Researcher: The target is a polyketide cyclase/dehydrase/lipid transport protein from Frigoribacterium, possibly just one domain: MMVTVQRSGGFAGLTRTWQVDVAAEPDTESWLVLLDLVPWSEAPAPTQPVQPDRFVWVISAETSPAKKAKLPEQQVTGPWRELVDRVREVSDAEGEGERGAAHDPTAPGHGA

The starting nanobody, numbered sequentially rather than by an antibody scheme, is: EVQLVESGGGLVQAGGSLRLSCVASGIILENNFNAWYRQPPGNERDWVATIYEEVTRYADSVKGRFTVSRDNAKNTLYLQMNSLEPEDTATYYCWDFRARIWGQGTLVTVSS

Here is the predicted structure of the unmutated complex.
Amino acid sequence: MMVTVQRSGGFAGLTRTWQVDVAAEPDTESWLVLLDLVPWSEAPAPTQPVQPDRFVWVISAETSPAKKAKLPEQQVTGPWRELVDRVREVSDAEGEGERGAAHDPTAPGHGA
Amino acid sequence: EVQLVESGGGLVQAGGSLRLSCVASGIILENNFNAWYRQPPGNERDWVATIYEEVTRYADSVKGRFTVSRDNAKNTLYLQMNSLEPEDTATYYCWDFRARIWGQGTLVTVSS
Repeated sequence: MMVTVQRSGGFAGLTRTWQVDVAAEPDTESWLVLLDLVPWSEAPAPTQPVQPDRFVWVISAETSPAKKAKLPEQQVTGPWRELVDRVREVSDAEGEGERGAAHDPTAPGHGA
Repeated sequence: EVQLVESGGGLVQAGGSLRLSCVASGIILENNFNAWYRQPPGNERDWVATIYEEVTRYADSVKGRFTVSRDNAKNTLYLQMNSLEPEDTATYYCWDFRARIWGQGTLVTVSS
């Protein structure tokens, strides 16, 4: 089950994508609880004019049924902030394949 | 830099009660997404309970018997376990969703 976070916009106008297969995570059920806490069905209220240098976030989850939300940067708060930050952090660390252990603070060498 | 230290485990008779504690250092638990997991001998780690703000969630196997709570003044997560069964025998771990760190765990043994 994939959870995908996309960030678009900013001063460069770039799109970045992070994703996590939560079924492969050691804490799958914590992810499912968090996905249930986010308000997928509530439209966020826009609080400022559209500006192309602001980030817009698109978040999707392959649940049953699938869920998707599009949020302006300032609406990424509460459980949305937790979800976005966690997906990015796990996606960035995914190449190391570690779980439940300290990351490479003691082994900076990676000739691989 | 961040540590979670579980305590309060021990040997208890079936039908008994036990309260586990998880003291955090290097992070503040208030408003964080926290969970208890357990690992029975020779098995994978299973989710037990989650707390985020005022919302709590429980695995079906513990619902009605276990209560997760948090004392923000003591930076401590609790798991109150009542009506313990031999199948609750496991090493119990606390988990902070942001820090992605486990403690060493605390062993709970429930004898019949």

Where does it sit?

Modeller: Mainly against two target helices. One offers hydrophobic W31, V33, L34 and L37 alongside S30 and D36; the other offers P79, E82, R86 and V90. Acidic E25 and D27 lie in an adjoining loop. All structures and outcomes here are computed predictions, untested by experiment.

Researcher: What does the trial of F33Y+A35P+T50S+D96S do to the nanobody?

Modeller: It is strongly disfavored by the calculation, and no reliable pose emerges. Originally, F33 in CDR1 rests against the target's S30, V33 and L34, and T50 in CDR2 meets target V33. A35 only grazes the target, and D96 has no steady partner. No single mutation can be blamed.

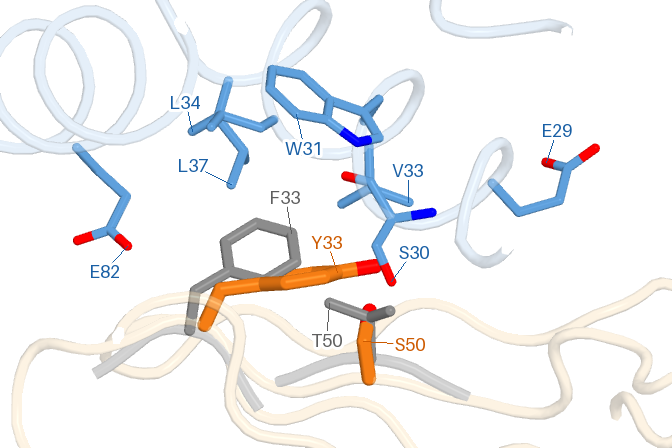
F33Y and T50S overlaid on the earlier pose near target S30, V33 and L34, with old side chains gray, new ones orange and target residues blue. Only one of the repeated predictions is pictured each time, with dashes for its possible hydrogen bonds; the discussion ignores those that don't recur across predictions.

Researcher: And F97→V, in CDR3?

Modeller: That is predicted to be very harmful. F97 spans both helices, touching the target's S30, W31, L34, E82 and R86. With valine the placement becomes uncertain, probably because so short a side chain cannot fill that space.

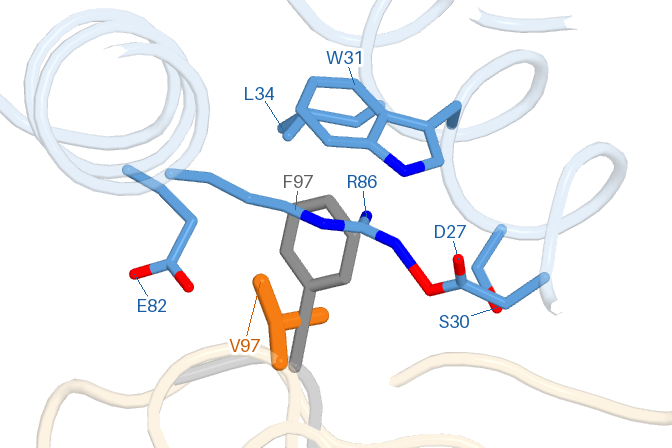
F97V with target W31, L34, E82 and R86.

Researcher: What about its neighbor, R98→E?

Modeller: Far inferior by the score, with no dependable pose. R98 hydrogen-bonds to target R86 through its backbone, which glutamate could also do. The trouble may instead be a negative charge near the target's E82.

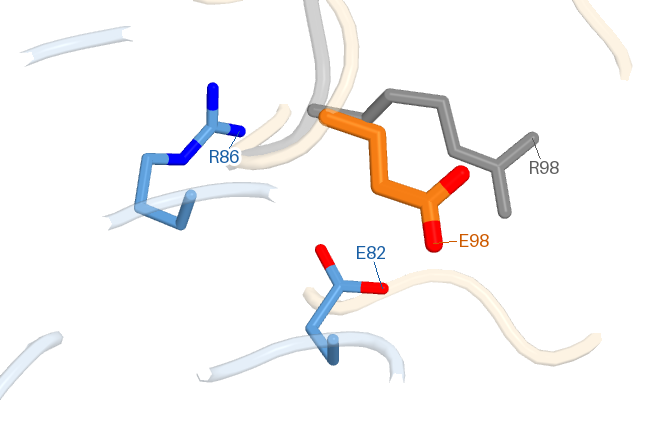
R98E overlaid on the earlier pose, beside target E82 and R86.

Researcher: How does R57→W fare in CDR2?

Modeller: The calculation disfavors it. Tryptophan keeps the contact with target V33 and adds L37, but gives up arginine's salt bridge to D36. The nanobody's Y52 and F97 also lose hydrogen bonds, and F97 leaves target E82. The extra hydrophobic contact apparently cannot compensate.

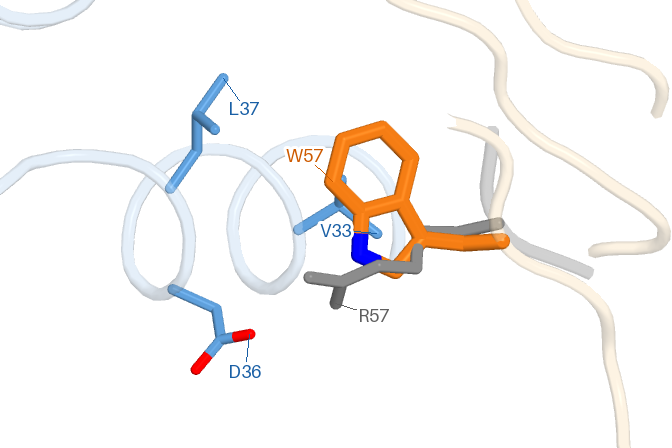
R57W with target V33, D36 and L37.

Researcher: Suppose F33→W is made alone.

Modeller: It is predicted to do great harm. Phenylalanine fits against the target's S30, V33 and L34, whereas tryptophan yields no trustworthy arrangement. Its double ring may be too bulky here.

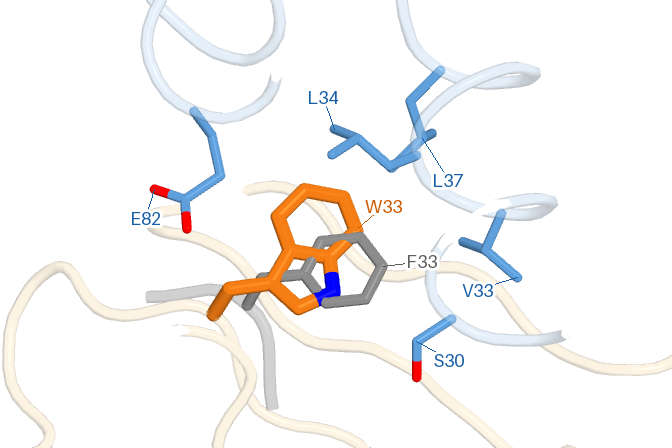
F33W with target S30, V33 and L34.

Researcher: What happens with R100→H, in CDR3?

Modeller: This trial is inferior by the score. R100 forms a salt bridge with target E25 and lies against V90 and R86, despite sharing the latter's charge. Histidine leaves the pose in doubt; shorter and mostly neutral, it probably cannot replace that bridge.

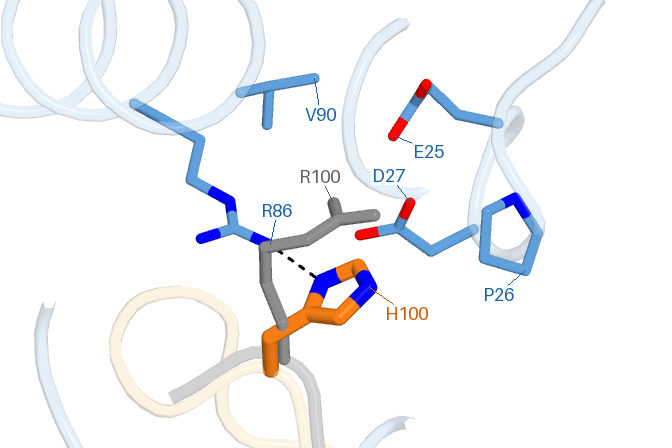
R100H with target E25, R86 and V90.

Researcher: And R98→D?

Modeller: Heavily disfavored by the calculation. As with glutamate, there is no settled pose in which to find the backbone bond to target R86. Both acids fit the idea of repulsion from the target's E82.

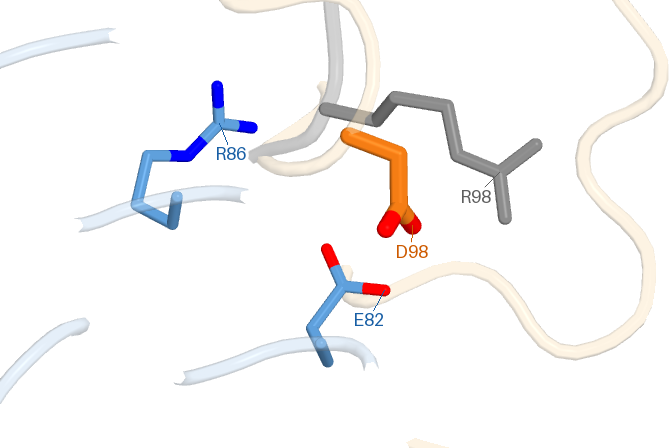
R98D overlaid on the earlier pose, beside target E82 and R86.

Researcher: Take R57→F+D96→Y+R98→Q+R100→M together.

Modeller: The set is far inferior by the score, and its placement is unreliable. It removes three arginines, including those paired with the target's D36 and E25. Losing positive charge against this acidic surface is a plausible cause, though the individual effects cannot be separated.

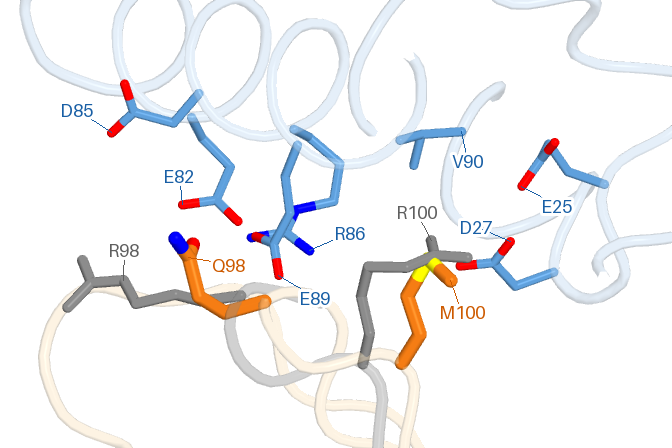
R100M and R98Q with target E25, D27, E82 and R86.

Researcher: How about F33→K+A35→G+W95→L+R98→Y?

Modeller: The prediction is severe harm, with no credible pose. Lysine brings charge to a largely hydrophobic contact, and leucine cannot make the hydrogen bond that W95, in CDR3, forms with target D27. Either could matter, as could the other two mutations.

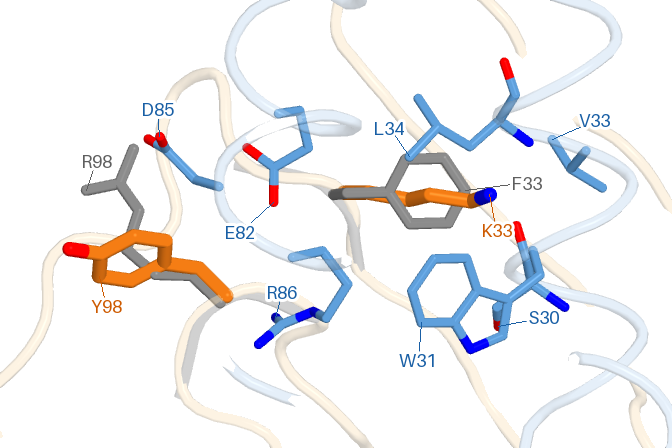
F33K and R98Y overlaid on the earlier pose, near target V33, L34, E82 and R86.

Researcher: What does T50→S do by itself?

Modeller: It is disfavored by the calculation. Threonine sits against target V33, while serine hardly reaches it. The missing methyl group seems to supply useful packing.

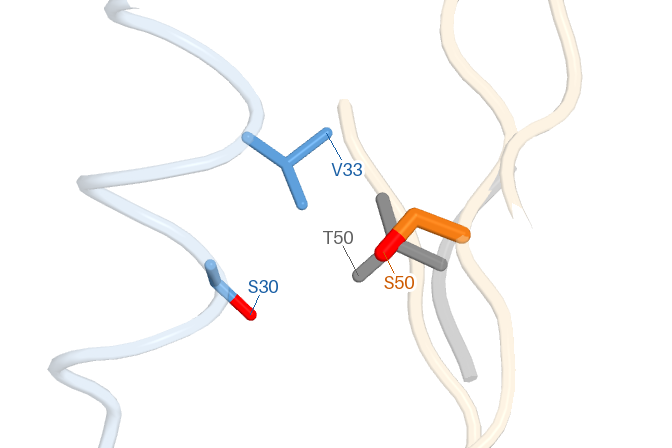
T50S with target S30 and V33.

Researcher: And N32→H, in CDR1?

Modeller: That mutation is predicted to be helpful, and it replaces the starting sequence as the working design. Neither asparagine nor histidine touches the target consistently, so the contacts do not explain the gain.

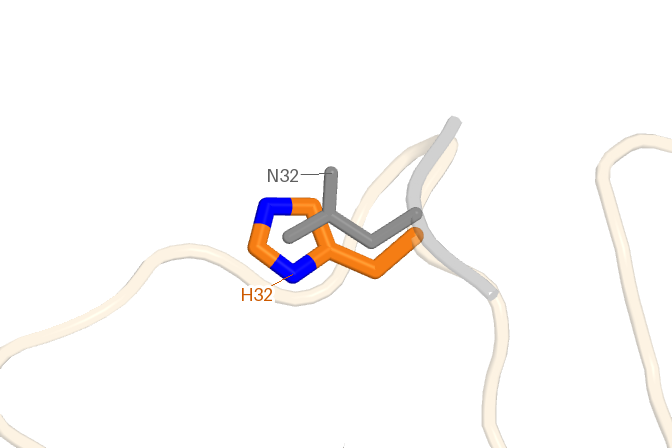
N32H, with no target residue near enough to draw.

Researcher: On that background, what about T50→P?

Modeller: Much inferior by the score. Threonine's contact with target V33 gives way to an uncertain pose. Proline lacks a backbone NH and may distort the strand carrying this position.

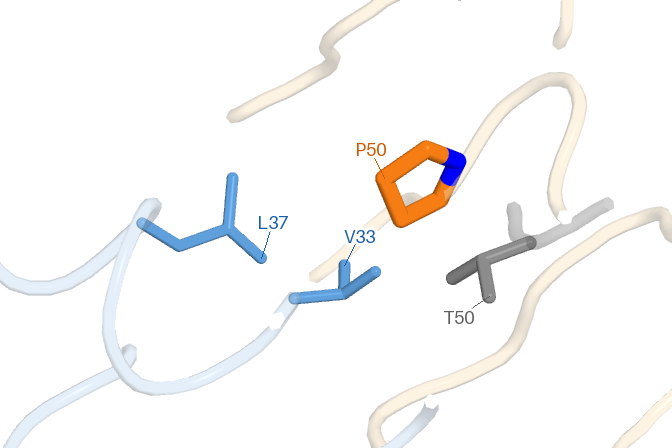
T50P with target V33 and L37.

Researcher: How does F33→L compare?

Modeller: The calculation strongly favors it, and it joins N32→H in the working design. Leucine keeps the contacts with the target's S30 and L34 while dropping V33. Given the tryptophan result, a smaller hydrophobic side chain seems to settle more comfortably against this helix.

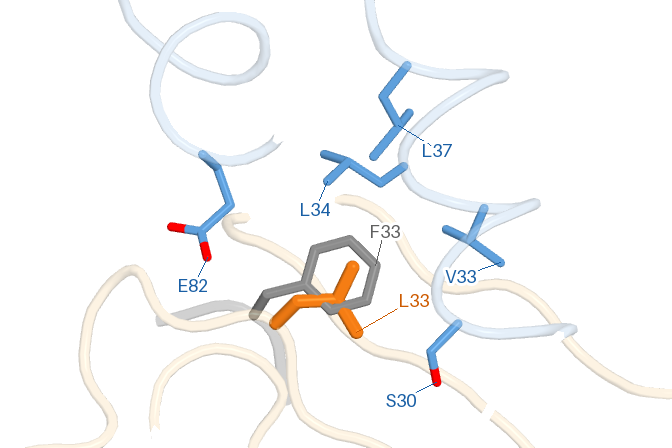
F33L with target S30, V33 and L34.

Researcher: What comes of I28→T+L29→I+E53→G+V55→T?

Modeller: The combination is superior by the score, so all four enter the working design. Nanobody positions 28, 29 and 53 have no steady target contact before or after. T55 touches target L37 as valine did, and the nanobody's Y52 gains a contact with L34. CDR2 may sit better, but no one mutation can take the credit.

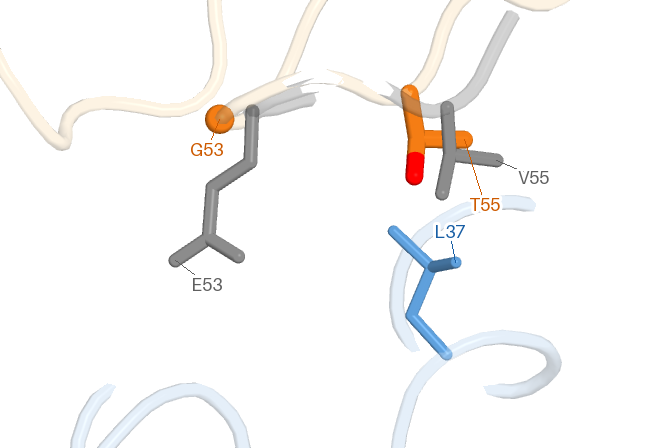
V55T and E53G with target L37.

Researcher: And L33→E+A35→P+Y52→I+F97→I?

Modeller: These are predicted to be highly harmful, leaving no convincing pose. The nanobody's L33, Y52 and F97 all meet target L34, with Y52 also covering L37 and P79. Adding an acid and removing two rings probably spoils that cluster, and proline may contribute.

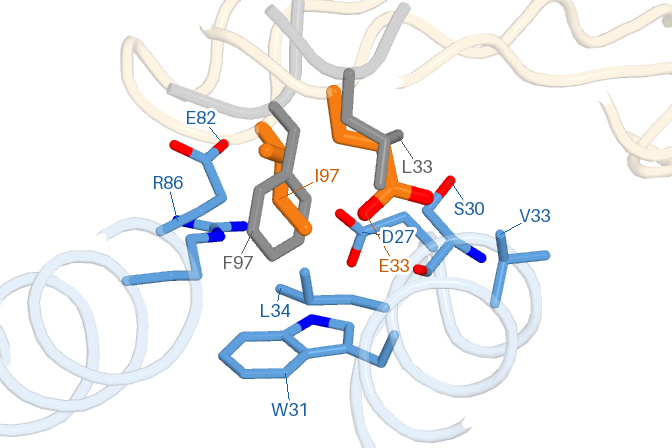
F97I and L33E with target S30, W31, L34 and E82.

Researcher: What about W95→R+F97→N+R98→Q+R100→N, all in CDR3?

Modeller: The calculation disfavors them sharply and cannot place the nanobody with confidence. In the working design, R98 now forms a salt bridge with target E82, and R100 with both E25 and D27. Neutral amides cannot keep those bridges, and the rings of W95 and F97 go too, so several losses may combine.

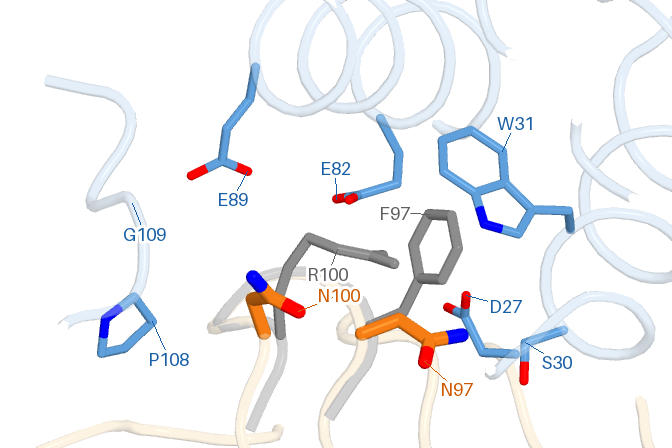
F97N and R100N overlaid on the earlier pose, near target D27, W31 and E82.

Researcher: And L33→M+Y52→P+F97→M+R98→K?

Modeller: By the score, that is greatly inferior. The pose shifts: M33 trades target S30 for E82, P52 loses L34 and P79, and M97 loses L34 and E82. K98 stays near the target's positive R86 without bridging to E82. The nanobody's T50 gains a hydrogen bond to S30, but T55 leaves L37 and R100 loses its bridge to D27. Keeping hydrophobicity and charge seems insufficient when the shapes change.

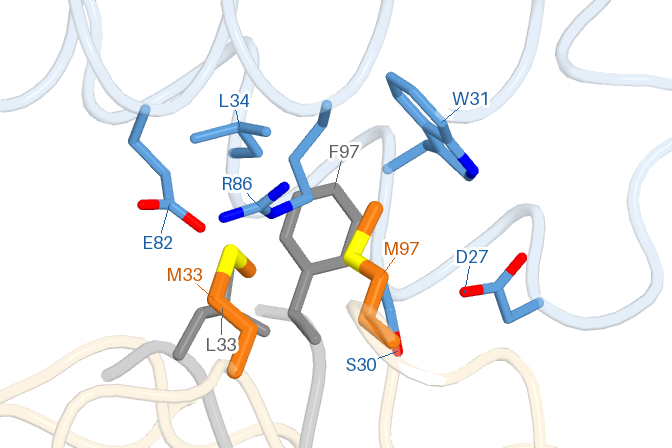
F97M and L33M with target S30, W31, L34, E82 and R86.

Researcher: Which design comes out best overall?

Modeller: The working design with I28→T+L29→I+N32→H+F33→L+E53→G+V55→T. It is far superior to the start by the score, with a confidently predicted interface: EVQLVESGGGLVQAGGSLRLSCVASGITIENHLNAWYRQPPGNERDWVATIYGETTRYADSVKGRFTVSRDNAKNTLYLQMNSLEPEDTATYYCWDFRARIWGQGTLVTVSS

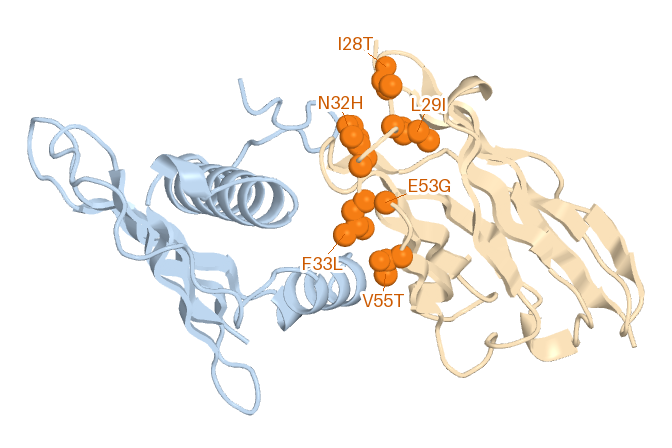
The final complex, with the target pale blue, the nanobody pale orange and side chains that differ from the start as orange spheres.

Researcher: So what does this target want from a binder?

Modeller: The predictions favor a well-fitted hydrophobic center around target L34. On the nanobody, that means leucine at 33, phenylalanine spanning the helices at 97, and threonine at 50 against target V33. Y52 and T55 cover target L37, though neither is varied alone.

Around that center, they favor arginines facing the target's acids: R57 to D36, R98 to E82, and R100 to E25 and D27. The nanobody's W95 and framework Y37 hydrogen-bond to D27, and framework W47 rests on E29; their individual importance is untested.

On the nanobody, the predictions argue against tryptophan at 33 or 57, valine at 97, serine or proline at 50, acids at 98 and histidine at 100.